# Side-chain changes in a minibinder against a plant Clp protease subunit

The surface covered by this binder combined a largely hydrophobic stretch of strands, a neighbouring helical segment and loops bearing polar and charged groups. It belongs to the proteolytic subunit of the ATP-dependent Clp protease from flowering plants. Nobody measured binding here; all structures and outcomes are computed predictions.

Target sequence: MRGAESDPMGLLLRERIVFLGNEIDDFVADAIISQLLLLDAQDPSKDIRLFVNSPGGSLSATMGIYDVLQFLRADVSTIALGIAASTASIILGGGTKGKRLAMPNTRIMIHQPMGGFSGQALDVEVQATEIMHNKNTVIEIISNFTGRTIEQVEKDIDRDRYLSPIEAVEYGIIDGVIDRDSIIPLMPVPDKVKPRLSYEDLTDPKFFQPEIPDDEIY

Starting binder, 89 residues: MSKSQVMLIILILVAIDIEGLSKDNKARLREALYDAVDAQNNEELIEVAEESIKVLEEAYAESDDEETKEDIEEVLEFIKEVLEELRNQ

Folding the sequences together gives this model.
Amino acid sequence: MRGAESDPMGLLLRERIVFLGNEIDDFVADAIISQLLLLDAQDPSKDIRLFVNSPGGSLSATMGIYDVLQFLRADVSTIALGIAASTASIILGGGTKGKRLAMPNTRIMIHQPMGGFSGQALDVEVQATEIMHNKNTVIEIISNFTGRTIEQVEKDIDRDRYLSPIEAVEYGIIDGVIDRDSIIPLMPVPDKVKPRLSYEDLTDPKFFQPEIPDDEIY
Amino acid sequence: MSKSQVMLIILILVAIDIEGLSKDNKARLREALYDAVDAQNNEELIEVAEESIKVLEEAYAESDDEETKEDIEEVLEFIKEVLEELRNQ
């Protein structure tokens, strides 16, 4: 009997809620990925809400979750509460643009990947190359979801940087703060659609639907 | 923010999404949500859990829809477990 630590996962999944509440390792990532894929397969037209309260963890495990977030057909609203630090901020920013949120007292930290060295000189050289590759991958991802230049992101993550929810909106990690007075919502424009439509976009029926905001039509 | 506080916040959010709730009861749960976010200690979290339970029990009594009653009972069960956990800390 679990008593005071009962796990409401069944309830949360029925509500299309996934909770990343632990340090990120392979077991946590496998569970999160499985839940995201399950919900997407059940109904790819309904939003998934991914709550994030995590200090971060393994970059490789984090990238597994991040890649799945980009793969899903359903929109994923990422919602931070408590803390979204280090690699967890990548998951937070990796949600669907316009739907990335935080509670008012959330602490958000961006930080470059850290690595250590061990073993012989040759092994150290290989490890250093991996660390630089990981750093560049993280910089590119953050640049992509914030809209900031590679150069700016590289400078900004060179040391620990804690952001309030409002600062995280300004930086481009999230889109809003959940508050009693409500942040004025912006109408989201899919950032994966190029300024000019591709041939494939023109053949997608949803580009001809009348729900496109009037200012974009005229 | 403790695990109990995080779970209470999420459960209140789930409760707000219950389709059959009145606008008044949803507003009361939204107030409880903000109180949970702003809570500084276990005493305040206990008060939030107790208020949420009260709102949900009233909503249960007001509802004629069996699906709504089942949704309320399920969320209510977990909020009561969080309340018990808070009281034992």

Each trial changed the best binder so far, called the template, and was compared with it.

## Trial 1: L13V

Once L13V was made, the predicted interaction was strengthened. Both leucine and valine at this helix 1 position rested against target F51, so the contacts alone did not explain the gain. V13 entered the template.

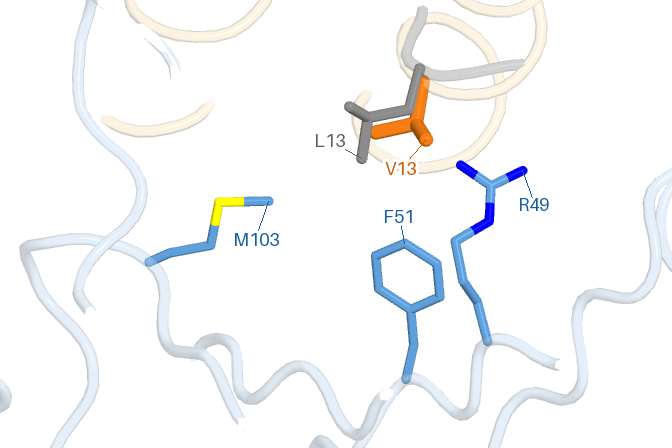
L13V beside target R49, F51 and M103, with the old side chain gray, the new one orange and target residues blue. These views use one predicted model apiece and draw its polar contacts as dashes; the discussion ignores those that don't recur across predictions.

## Trial 2: V37D and E77G

With V37D and E77G, the modelled binder held the target far more firmly. On helix 2, valine had only grazed target M103, P104 and N105. Aspartate settled against M103 and N105, hydrogen bonding to the latter's backbone and side chain, while binder L33 also reached M103.

Position 77 on helix 4 made no lasting contact either way, so D37 was the likelier contributor, though it was not isolated. Both changes were carried forward.

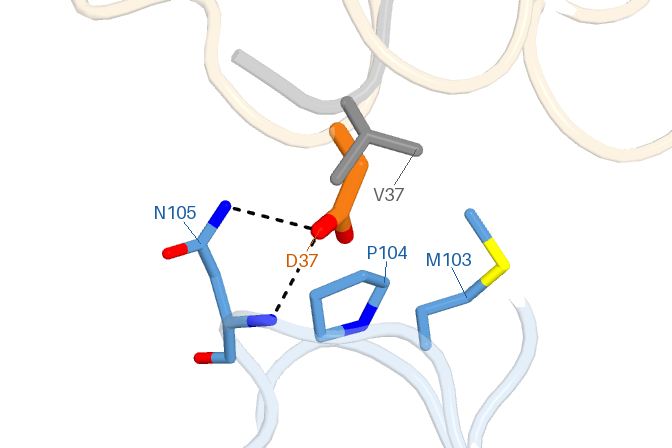
V37D beside target M103, P104 and N105.

## Trial 3: D17W and E81N

D17W with E81N, versus the template, was predicted to be far weaker. On helix 1, D17 had formed a salt bridge with target R49, despite the like charge of target E15 nearby. Tryptophan lay against target R49 and L186 but gave up that pairing, a plausible cost. On helix 4, N81 traded contact with target S6 for a hydrogen bond to the backbone of target E5. Neither change was kept.

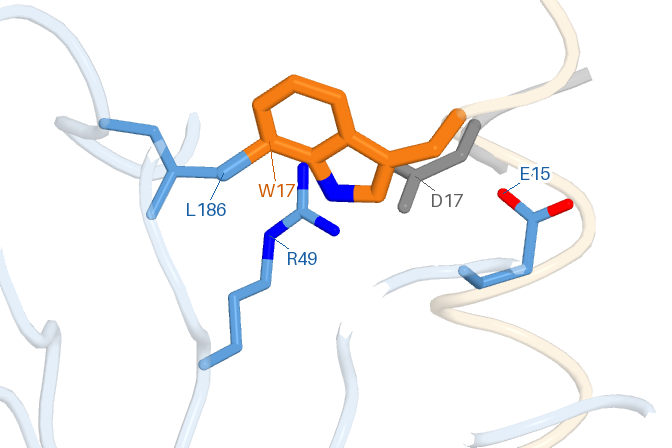
D17W beside target E15, R49 and L186.

## Trial 4: V6M and Y34E

Computationally, the binder carrying V6M and Y34E bound much less favorably than the template. On helix 1, M6 still met target F19 and N53 but lost L81. On helix 2, E34 gained a salt bridge to target R180 but lost tyrosine's contact with target P104. The new charge pair apparently could not repay the lost packing, and both changes were dropped.

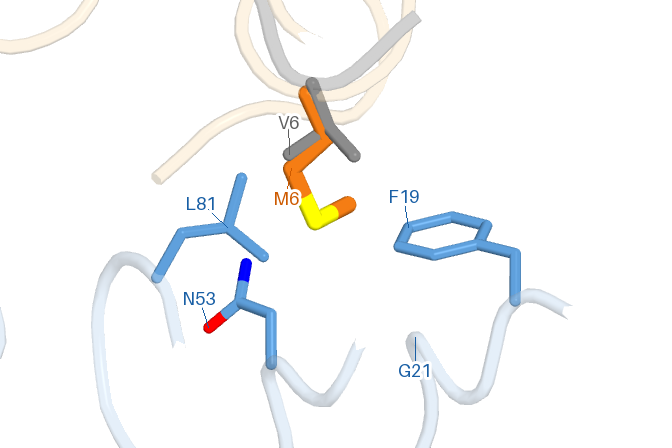
V6M beside target F19, G21, N53 and L81.

## Trial 5: E31D

With E31D applied, predicted binding was roughly maintained. The shorter acid on helix 2 preserved the salt bridge to target R180, suggesting that either length could reach. The template kept E31.

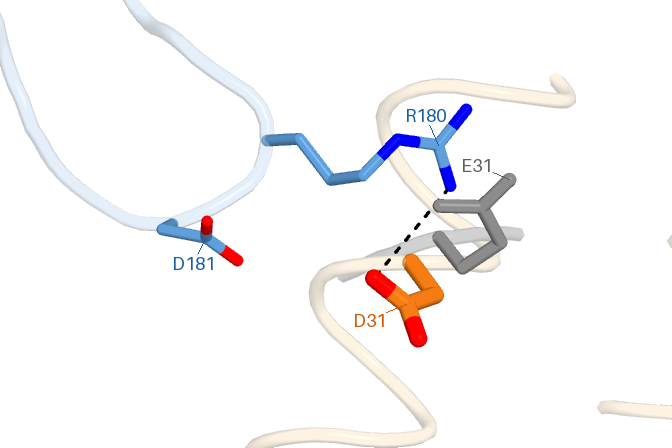
E31D beside target R180 and D181.

## Trial 6: D37L and D38T

Once D37L and D38T were made, the computed interaction was badly undermined. Both aspartates had hydrogen bonded to target N105. Leucine retained only target M103, threonine scarcely reached N105, and binder L33 lost M103. Removing those polar bonds probably drove the decline, and the template stood.

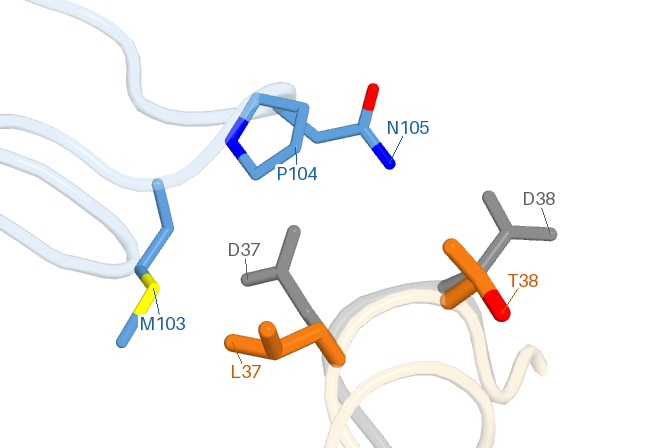
D37L and D38T beside target M103, P104 and N105.

## Trial 7: D37A and E74K

With D37A and E74K, the binder was predicted to hold the target far less firmly. Alanine lost the hydrogen bonds to target N105. On helix 4, lysine replaced a salt bridge to target R14 with a like charge, and the binder moved on the target. Either change could have hurt, and neither was retained.

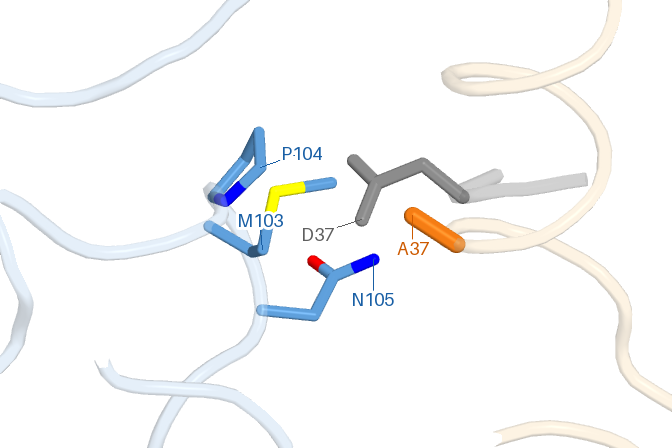
D37A beside target M103, P104 and N105.

## Trial 8: I9K and E74Y

Against the template, I9K with E74Y came out far weaker in prediction. On helix 1, lysine abandoned isoleucine's hydrophobic contact with target L81. Y74 leaned on target L11 and R14 without the former salt bridge, although binder D71 picked one up with R14. That compensation made the lost L81 contact a reasonable suspect. The pair was discarded.

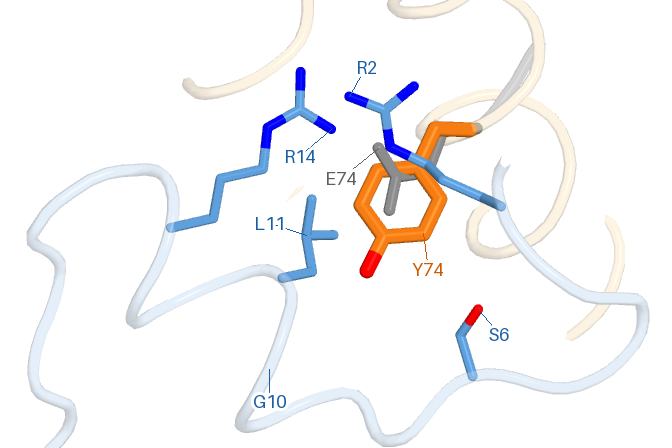
E74Y beside target R2, S6, G10, L11 and R14.

## Trial 9: D37S and D38E

Computationally, the binder carrying D37S and D38E bound less favorably than the template. E38 still hydrogen bonded to target N105. S37 kept only a bond from its own backbone to N105 and lost target M103, suggesting that serine was an incomplete substitute. Both aspartates stayed.

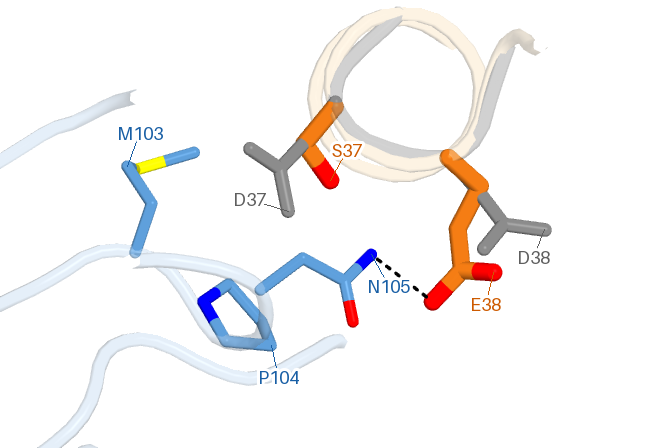
D37S and D38E beside target M103, P104 and N105, with the old binder overlaid on the new pose.

## Trial 10: E81Q

With E81Q applied, binding was expected to remain about the same. Glutamate had touched target S6, whereas glutamine only brushed target A4, E5 and S6. This charge therefore seemed to contribute little. The template kept E81.

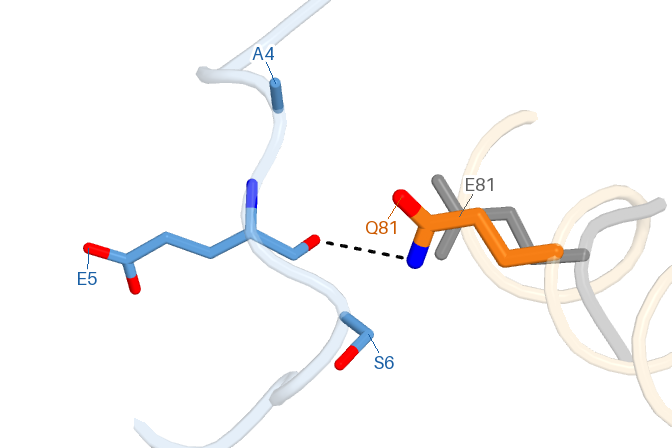
E81Q beside target A4, E5 and S6.

## Trial 11: V6R and I10M

Once V6R and I10M were made on helix 1, the modelled interaction was weakened. R6 hydrogen bonded to target N53 and the G21 backbone but lost L81. M10 kept target L12 and F51 while losing I17 and F19. The added polar bonds seemingly did not offset thinner hydrophobic coverage, and the template was unchanged.

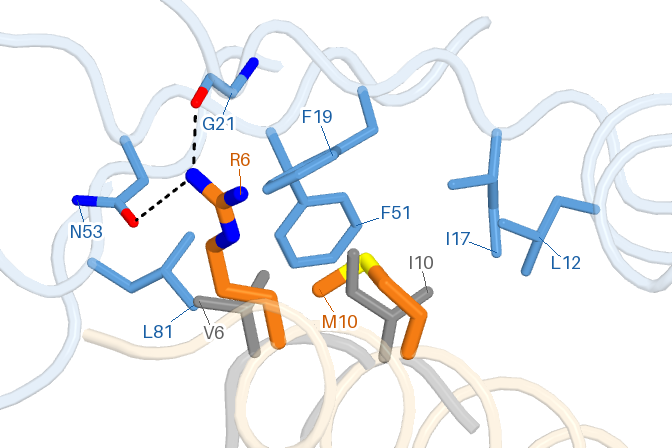
I10M and V6R beside target L12, I17, F19, G21, F51, N53 and L81.

## Trial 12: M7S and D37T

With M7S and D37T, the modelled binder held the target much less firmly. On helix 1, serine lost methionine's contact with target P8. T37 touched target M103 but bonded to N105 only through its own backbone, and binder I10 lost target F51. Any of these losses could have mattered, and neither change advanced.

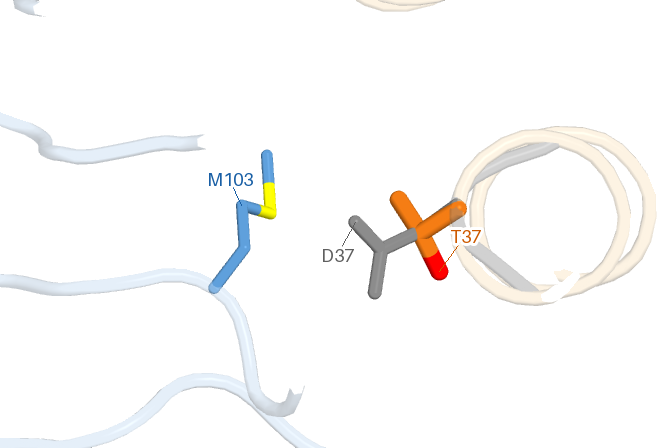
D37T beside target M103, with the old binder superimposed on the new pose.

## Trial 13: I10L and E31D

I10L with E31D, versus the template, was predicted to be stronger. L10 retained target L12, F19 and F51 but not I17, and binder V6 lost target L81. D31 kept its salt bridge and now also nestled against target R180.

Since E31D alone had been about neutral, leucine or the combination probably supplied the gain, though the contacts did not clearly show how. Both joined the template.

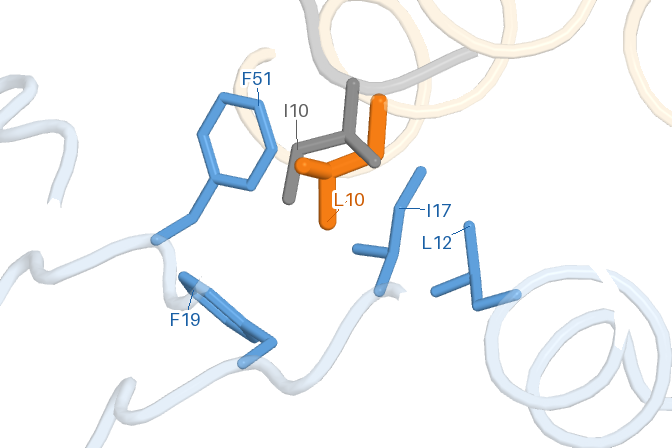
I10L beside target L12, I17, F19 and F51.

## Trial 14: I9E and D37Y

Computationally, the binder carrying I9E and D37Y compared very unfavorably with the template. Y37 spread across target M103 to N105 and added hydrogen bonds to T106. However, E9 hardly met target L81, binder M1 lost target L81 and G82, and binder L33 lost target M103. Placing a charge beside a leucine may have outweighed the new contacts. The template stood.

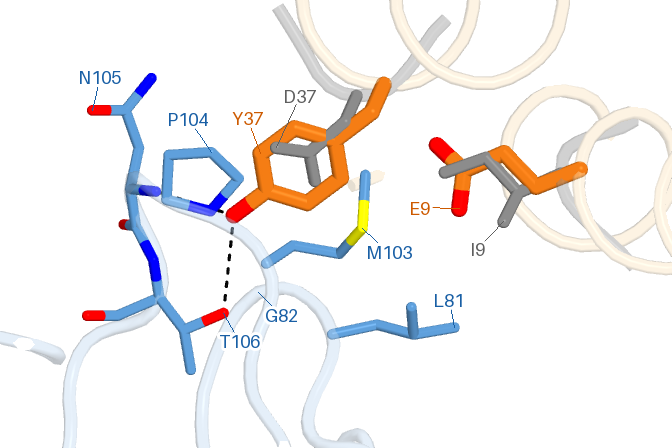
D37Y and I9E beside target L81, G82 and M103 to T106.

## Trial 15: L10Y and V14F

With L10Y and V14F applied, predicted binding was sharply reduced. Both helix 1 positions kept their target partners: L12, F19 and F51 for Y10, and L11 and E15 for F14. Yet the binder repositioned, and its E81 lost a hydrogen bond to target S6. The rings may have been too bulky for the original fit, and neither was kept.

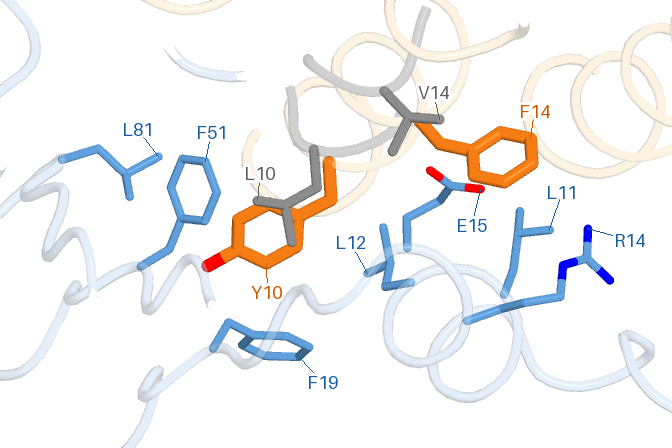
L10Y and V14F beside target L11, L12, R14, E15, F19, F51 and L81.

## What the predictions favor

The best design came from trial 13 and carried L13V, V37D, E77G, I10L and E31D. It was predicted to bind far better than the start, with a confidently modelled interface.

Final sequence: MSKSQVMLILLIVVAIDIEGLSKDNKARLRDALYDADDAQNNEELIEVAEESIKVLEEAYAESDDEETKEDIEEVLGFIKEVLEELRNQ

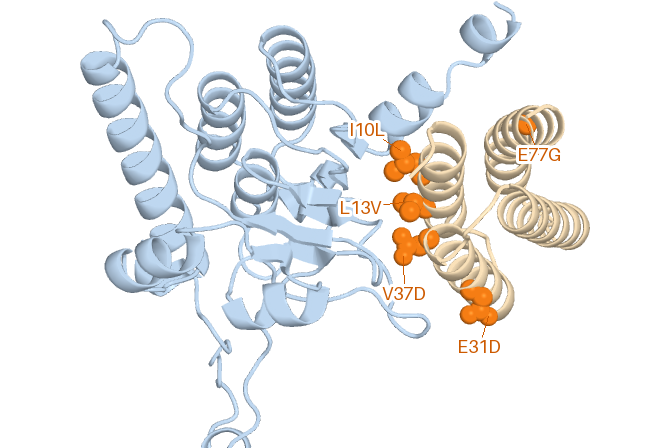
The final complex, with the target pale blue, the binder pale orange and side chains that differ from the start as orange spheres.

On binder helix 1, the predictions favor moderately sized hydrophobic residues: V6, I9, L10 and V13 over target F19, F51 and L81, with M7 at target P8 and V14 at target L11. On helix 2, they favor Y34 against target P104, and D37 and D38 hydrogen bonding to target N105. Acids at binder positions 17, 31 and 74 suit target R49, R180 and R14, respectively.

They argue against charge at binder position 9, aromatic rings at 10 and 14 together, replacing D37, and removing the acids at 17 or 74. Each of these warnings rests on paired changes, so the cost of any single one remains an inference.